# Fitting a nanobody to a bacterial DUF4258 protein

A tyrosine on a beta strand marked out the site on our target, a bacterial DUF4258 domain-containing protein. It offered a binder an aromatic ring, a hydroxyl group and a stretch of backbone to pair with.

Target sequence: MSKIGVHPRVARRHPEVTPEDVAAAMRGMISYRQRPTGEWLAVGLDGRGRLIELVYQYDEEDDFFFVFHGMTPPSGKTLRELGLER

Starting nanobody: QVQLQESGGGLVQAGGSLRLSCAASGRTISLNSVGWYRQAPGKEREFVATINPFGGTNYADSVKGRFTISRDNAKNTVYLQMNSLKPEDTAVYYCAASDPGRTFNRRDESSYEYWGQGTQVTVSS

A model of the two together, with the target as the first chain:
């Protein structure tokens, strides 16, 4: 079972995205990639059907995922990077 | 490198059940998305189900409610439980795994880097 931690600044900077919304979007992840620097960029559907842009890291030592960015809607740059652009 | 081996296929009566297994070797796939595809004779390979590293699943409409994908990371294995089987489910079933270093779109066959050899499922009427 995956462990997910959410940095408090996510909801502080984007009050419309709660830790619960982040967890739902992680489970509802539709597209993702690992950047060369090691962090992951993703877009997922939350429990309300919104597309949430996410950036997270995997901590191998403690075996958990740490999300330090989440916003909705995803930026155009994120959609292009993930091949989801229209 | 990751190598995938499907098992559990066979002949079954309509309405029956089978459980397919996809065993991975070479390295762990706990961080990979794993999907099942199927191909019937004369048809294009089609998406069946996928499971992401976080336990989130997605299913083709034709199997939703009848098939369940699951994973056991300790055994490095993904399963497809197929219930209420129909003759139209007859196909070779392939498991496939993503590569963490590539862009993944769960409905895109090209997102899956590693593919198994396939296992035959035949559903008689």
């Amino acid at each position: 079972m995956s462990k997910i931690g959410v940095h408090p600044r996510v909801a502080r900077r984007h009050p419309e995205v709660t830790p619960e919304d982040v967890a739902a979007a992680m489970r509802g992840m539709i597209s993702y990639r690992q950047r060369p620097t090691g962090e992951w960029l993703a877009v997922g559907l939350d429990g309300r059907g919104r597309l949430i842009e996410l950036v997270y890291q995997y901590d191998e030592e403690d075996d958990f995922f740490f999300v330090f960015h989440g916003m909705t809607p995803p930026s155009g740059k994120t959609l292009r990077e993930l091949g989801l652009e229209r | 490198q990751v190598q995938l081996q499907e098992s559990g296929g066979g002949l079954v009566q309509a309405g029956g059940s089978l459980r397919l297994s996809c065993a991975a070797s070479g390295r762990t796939i706990s961080l990979n998305s794993v999907g099942w595809y199927r191909q019937a004779p004369g048809k294009e390979r089609e998406f069946v189900a996928t499971i992401n590293p976080f336990g989130g699943t997605n299913y083709a409409d034709s199997v939703k409610g009848r098939f369940t994908i699951s994973r056991d990371n300790a055994k490095n294995t993904v399963y497809l439980q197929m219930n209420s089987l129909k003759p139209e489910d007859t196909a070779v079933y392939y498991c496939a795994a993503s590569d963490p270093g590539r862009t993944f779109n769960r409905r895109d066959e090209s997102s899956y880097e590693y593919w198994g050899q396939g296992t035959q499922v035949t559903v008689s009427s």

All structures and outcomes here were computed predictions, not measurements. Each step made one or more swaps in the parent, meaning the best design so far. Swaps always refer to the nanobody, whose binding loops are CDR1, CDR2 and CDR3.

## Step 1: Pro53Ala + Gly56Leu

In CDR2, Pro53 grazed the target's Ser2 and that tyrosine, Tyr32, while Gly56 brushed target Arg27. Swapping both brought a large predicted loss, and the variant could not be placed reliably. Proline restricts a backbone and glycine frees it, so either swap may have distorted the loop.

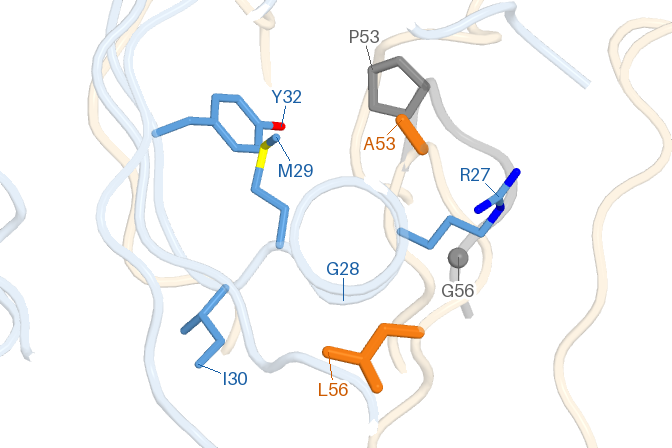
Pro53Ala + Gly56Leu near target Arg27 and Tyr32, with old side chains in gray, new ones in orange and target residues in blue. Dashes in these pictures mark polar contacts in a single prediction; only those that persist from model to model count as bonds in the text.

## Step 2: Phe54Val

Phe54 in CDR2 nestled against the target's Met26, Arg27, Met29, Tyr56 and Phe65. Valine was predicted to diminish binding. No dependable pose emerged, but such a short side chain probably could not cover this largely hydrophobic patch.

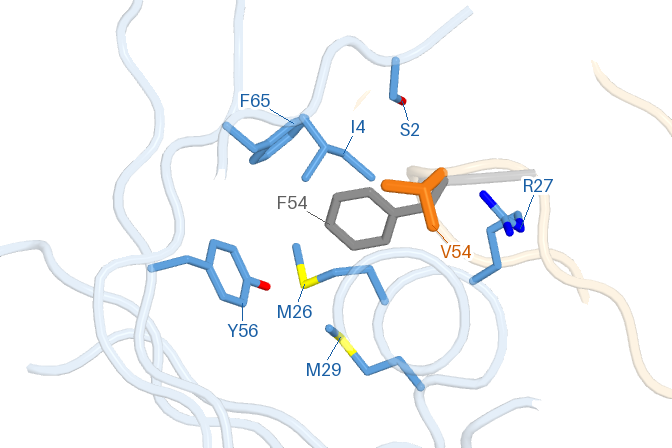
Phe54Val, laid onto the parent's pose, among target Met26, Met29, Tyr56 and Phe65.

## Step 3: Leu31Thr + Thr103Val

Leu31 in CDR1 rested on target Tyr58 and Phe65, and Thr103 in CDR3 on target Leu82. The pair of swaps was predicted to be harmless, though no improvement, so the parent stayed.

Both positions kept their partners. Thr31 also reached target Trp40, Val103 met target Arg33, and the binder's Phe54 picked up target Ile4. The added contacts evidently did not amount to a better fit.

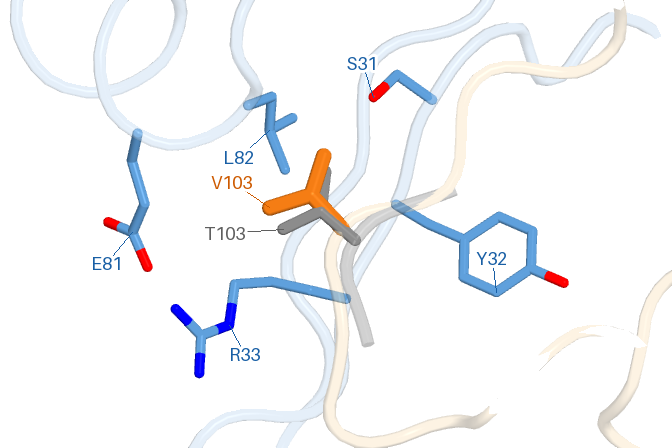
Thr103Val beside target Arg33, Glu81 and Leu82.

## Step 4: Phe54Thr

Threonine replaced the CDR2 ring that lay among the target's Met26, Met29, Tyr56 and Phe65. This variant was expected to be a much weaker binder, and its position was uncertain. Threonine is about the size of valine but carries a hydroxyl, suggesting that polarity compounded the cost of lost bulk.

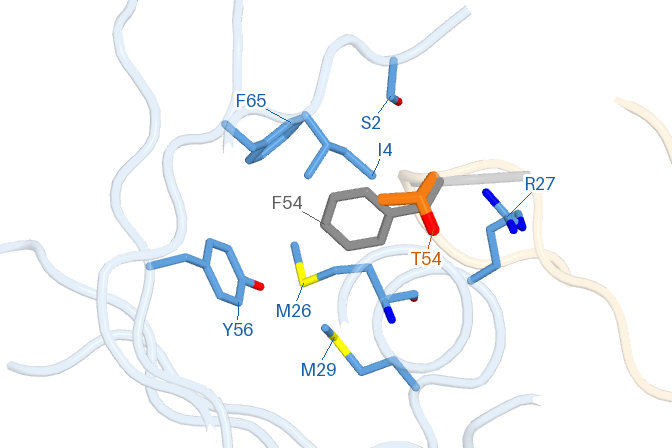
Phe54Thr, overlaid on the parent's pose, facing target Met26, Met29, Tyr56 and Phe65.

## Step 5: Arg102Asp

Arg102 in CDR3 made only glancing contact with target Tyr32 and Arg33. Aspartate produced a large predicted loss and left no trustworthy pose. Those faint contacts do not explain the drop, although reversing the charge may have altered the loop's shape or electrostatics.

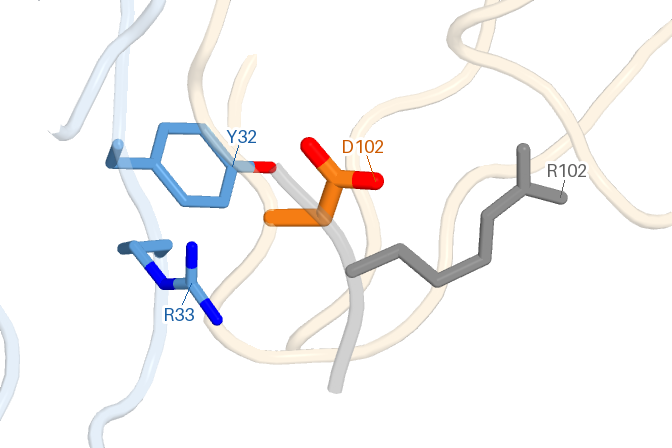
Arg102Asp, placed on the parent's pose, near target Tyr32 and Arg33.

## Step 6: Leu31Val

Leu31, lying against the target's Tyr58 and Phe65, was shortened to valine. Predicted binding hardly moved, and the swap was not kept. Val31 held Tyr58 but let go of Phe65, while the binder's Phe54 gained target Ile4. This aromatic surface seemed to tolerate a smaller partner.

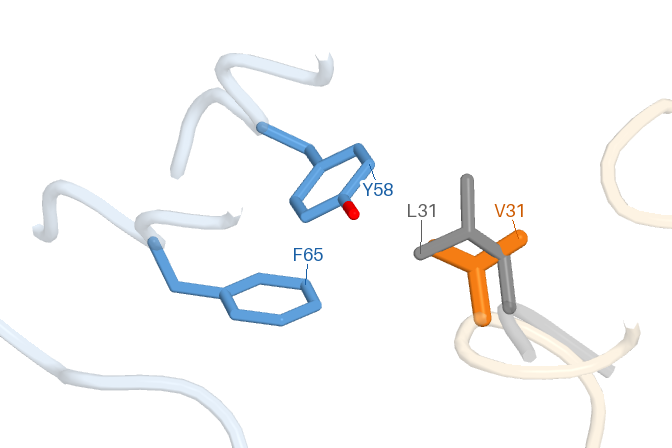
Leu31Val next to target Tyr58 and Phe65.

## Step 7: Ser33Tyr

Ser33 in CDR1 hydrogen-bonded to target Tyr32 through both its backbone and its side chain. A tyrosine in its place was predicted to be harmful. The complex could not be modelled with confidence, perhaps because the ring crowded a space suited to serine's small hydroxyl.

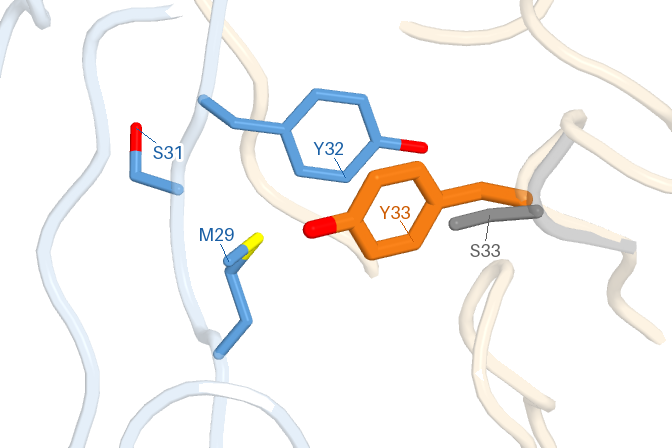
Ser33Tyr, laid onto the parent's pose, with target Met29, Ser31 and Tyr32.

## Step 8: Ser33Asp + Phe104Ile

Both original residues engaged target Tyr32. Ser33 hydrogen-bonded to it, while Phe104 in CDR3 leaned on it and made backbone hydrogen bonds to it and to target Ser31. Together the swaps gave a predicted loss, with no reliable structure. The new charge, the missing ring or both could have been responsible.

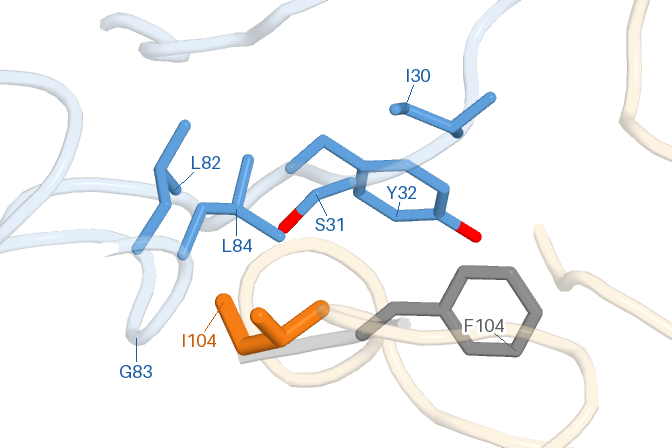
Phe104Ile, overlaid on the parent's pose, near target Ser31, Tyr32 and Leu82.

## Step 9: Gly56Glu

Gly56, just within reach of target Arg27, became glutamate. The swap was predicted to diminish binding, and no clear pose showed whether the opposite charges met. Both variants that replaced this glycine fared poorly, hinting that CDR2 needed its flexibility or small size.

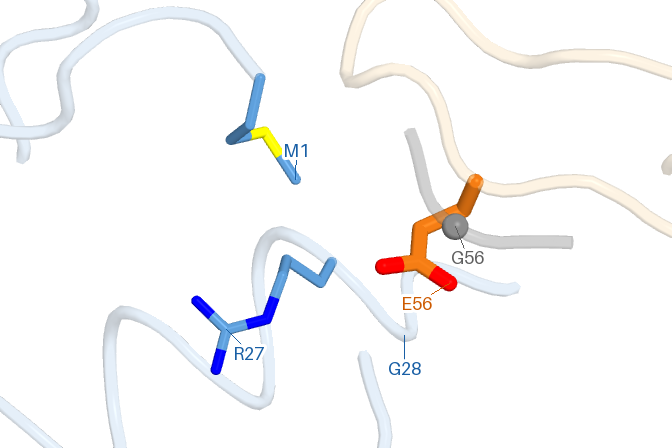
Gly56Glu beside target Met1, Arg27 and Gly28.

## Step 10: Leu31Thr

Leu31, the partner of target Tyr58 and Phe65, became threonine with no accompanying swap. Expected binding was about the same, and the parent remained. Like valine, threonine retained only Tyr58, so the Phe65 contact appeared dispensable in this parent.

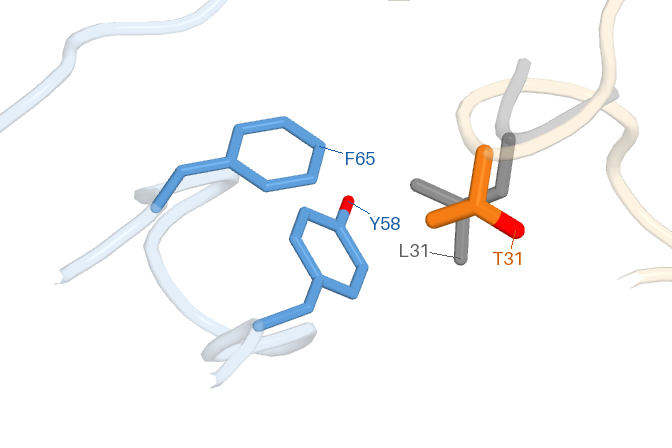
Leu31Thr with target Tyr58 and Phe65.

## Step 11: Ser33Asp

Aspartate alone now replaced Ser33, the hydrogen-bond partner of target Tyr32. The result was expected to be a weaker binder and had no settled pose. At neutral pH, aspartate's side chain cannot donate a hydrogen bond as serine's can, and its charge is costly to bury. Either might explain the loss.

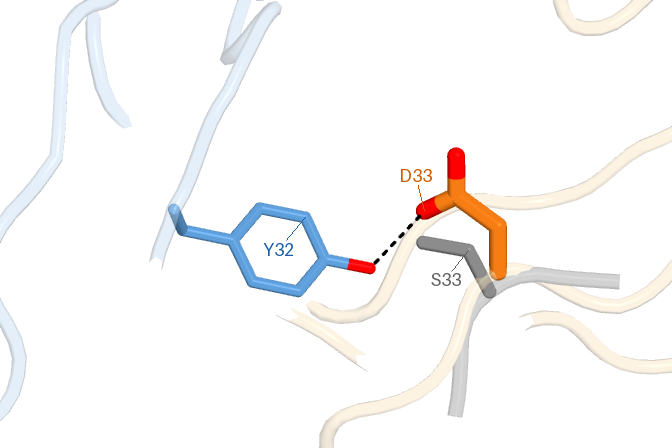
Ser33Asp facing target Tyr32.

## Step 12: Ser98Asn

Ser98 in CDR3 only skimmed target Tyr32. Asparagine delivered a large predicted gain, and this variant became the parent.

Asn98 hydrogen-bonded to Tyr32, and the backbone of the binder's Gly101 gained a hydrogen bond to target Arg33. The longer amide side chain probably bridged a gap that serine could not, helping CDR3 settle along the strand.

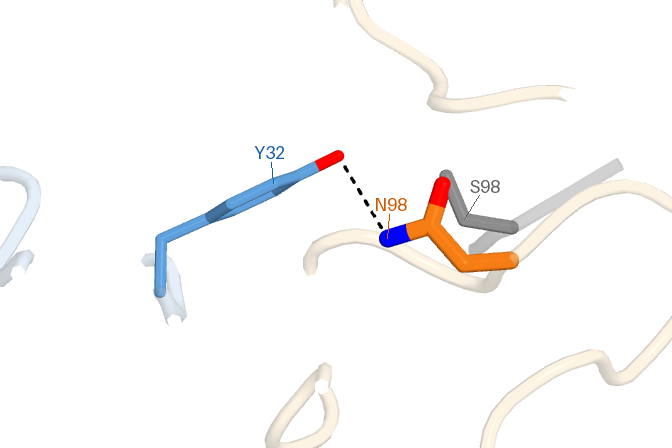
Ser98Asn alongside target Tyr32.

## Step 13: Arg106Glu

Arg106 in CDR3 lay against target Ile30 and paired with it backbone to backbone. Glutamate was predicted to boost binding and was carried forward with Asn98.

Glu106 preserved those contacts. Elsewhere, the binder's Asn52 and Thr103 gained hydrogen bonds to the backbones of target Met29 and Glu81, respectively. No salt bridge appeared, so the benefit may have come indirectly, from better seating of the loops.

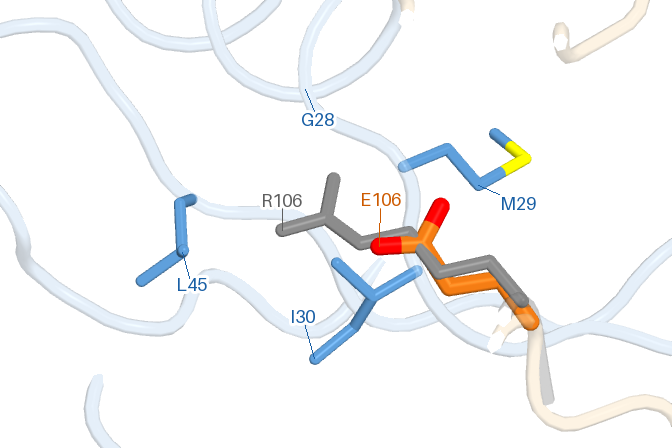
Arg106Glu near target Gly28, Met29, Ile30 and Leu45.

## Step 14: Phe54Val

In the updated parent, Phe54 sat against target Met26, Met29, Tyr56 and Phe65. Valine again led to a predicted loss.

Val54 kept Phe65, touched target Ile4 and made a backbone hydrogen bond with target Ser2, but lost the methionines and Tyr56. The binder's Asn52 traded its hydrogen bond to Met29 for simple packing. The new contacts apparently could not replace the ring's broad coverage.

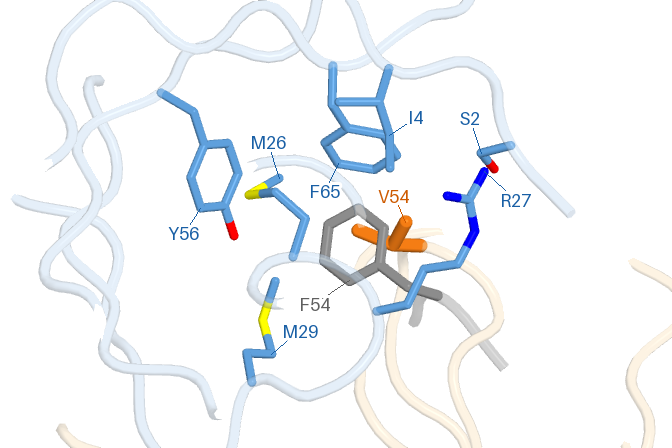
Phe54Val among target Ser2, Ile4, Met26, Met29, Tyr56 and Phe65.

## Step 15: Leu31Thr + Gly101Ser

By now Leu31 touched target Trp40 as well as Tyr58 and Phe65, and Gly101 in CDR3 bonded through its backbone to target Arg33. The combination was predicted to be very harmful and was dropped.

Ser101 kept the Arg33 bond, but Thr31 lost Phe65, and the binder's Asn52 lost its bond to target Met29. Threonine had been tolerated earlier, so the cause could have been the serine, the changed parent or the pairing.

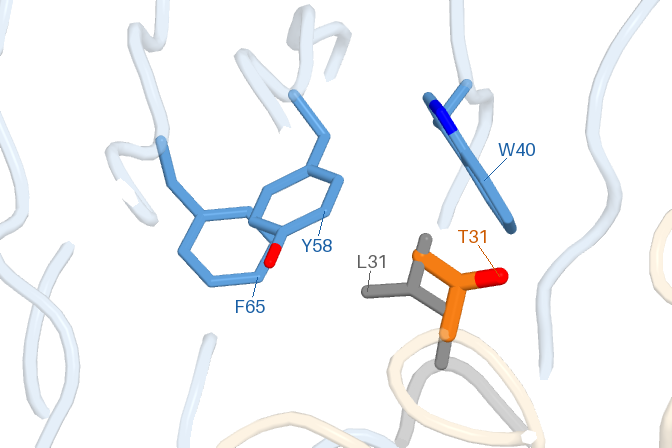
Leu31Thr against target Trp40, Tyr58 and Phe65.

## Step 16: Gly101Ser + Glu113Thr

Gly101, with its backbone bond to target Arg33, was swapped together with Glu113, a CDR3 residue with no lasting target contact. This variant was expected to be a stronger binder and became the parent.

Ser101 maintained the bond and Thr113 found no steady partner, so the contacts do not explain the gain, and neither swap can take sole credit. The result does cast suspicion on Leu31Thr in step 15, at least in combination with Ser101.

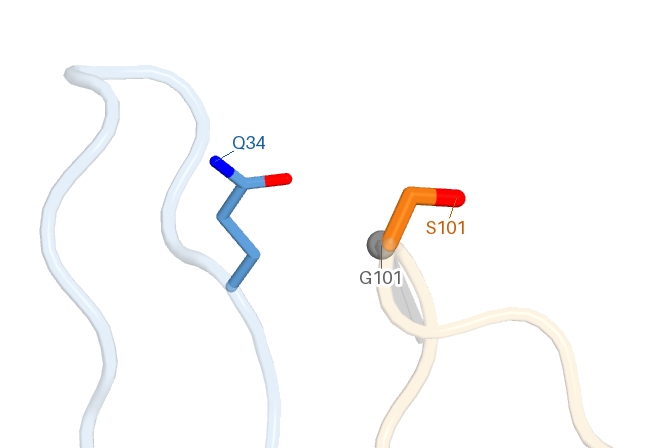
Gly101Ser beside target Gln34.

## Step 17: Asn32Trp + Ser33Thr

In CDR1, the binder's Asn32 lightly touched target Tyr32, and Ser33 hydrogen-bonded to it. A large predicted loss followed, leaving the parent in place.

Trp32 still made little contact, while Thr33 kept the hydrogen bonds and also pressed on the tyrosine. In CDR2, Pro53 lost the packing it now had on Tyr32, and Asn52 lost its bond to target Met29. Extra bulk from either swap may have displaced that neighboring loop.

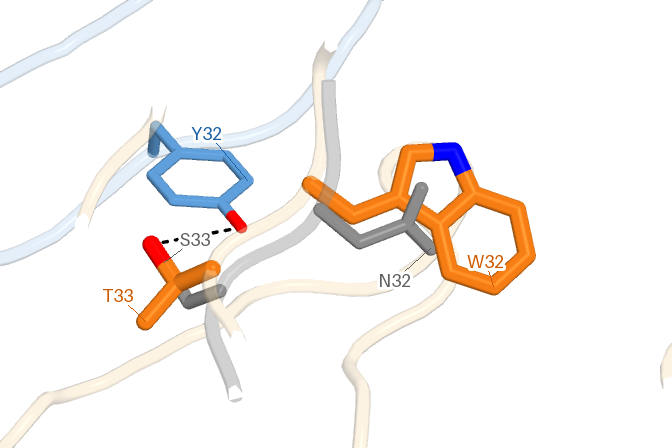
Asn32Trp + Ser33Thr around target Tyr32.

## The final design: Ser98Asn + Gly101Ser + Arg106Glu + Glu113Thr

The best design came from step 16 and was expected to be a far stronger binder than the start. All its swaps lay in CDR3.

Final sequence: QVQLQESGGGLVQAGGSLRLSCAASGRTISLNSVGWYRQAPGKEREFVATINPFGGTNYADSVKGRFTISRDNAKNTVYLQMNSLKPEDTAVYYCAANDPSRTFNERDESSYTYWGQGTQVTVSS

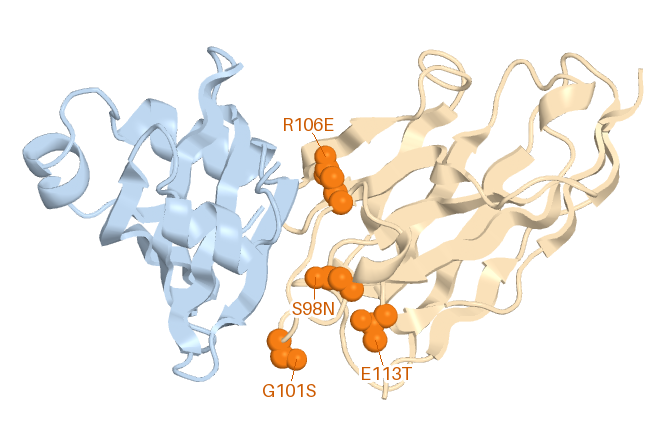
The final complex, with the target in pale blue, the binder in pale orange and side chains that differ from the start as orange spheres.

## What this target wants

The predictions favored a binder that followed the target strand from Ile30 to Gln34 and surrounded Tyr32. The binder's small Ser33 and longer Asn98 hydrogen-bonded to that tyrosine, while the rings of Pro53 and Phe104 rested against it. CDR3 held the strand through its backbone at positions 100, 101, 104 and 106, with glutamate preferred over arginine at 106. The binder's polar Asn52, Thr103 and Asn105 secured nearby target backbone.

Beside the strand, the models favored a large aromatic residue at binder position 54, covering target Met26, Met29, Tyr56 and Phe65. Binder position 31 accepted smaller residues early on, but leucine looked the safer partner for target Trp40, Tyr58 and Phe65 in the later parent.

The predictions argued against shrinking the binder's Phe54, adding bulk or charge around Ser33, replacing Gly56, or putting aspartate at 102. The last two positions scarcely met the target, so light contact was no guarantee that a residue was free to change.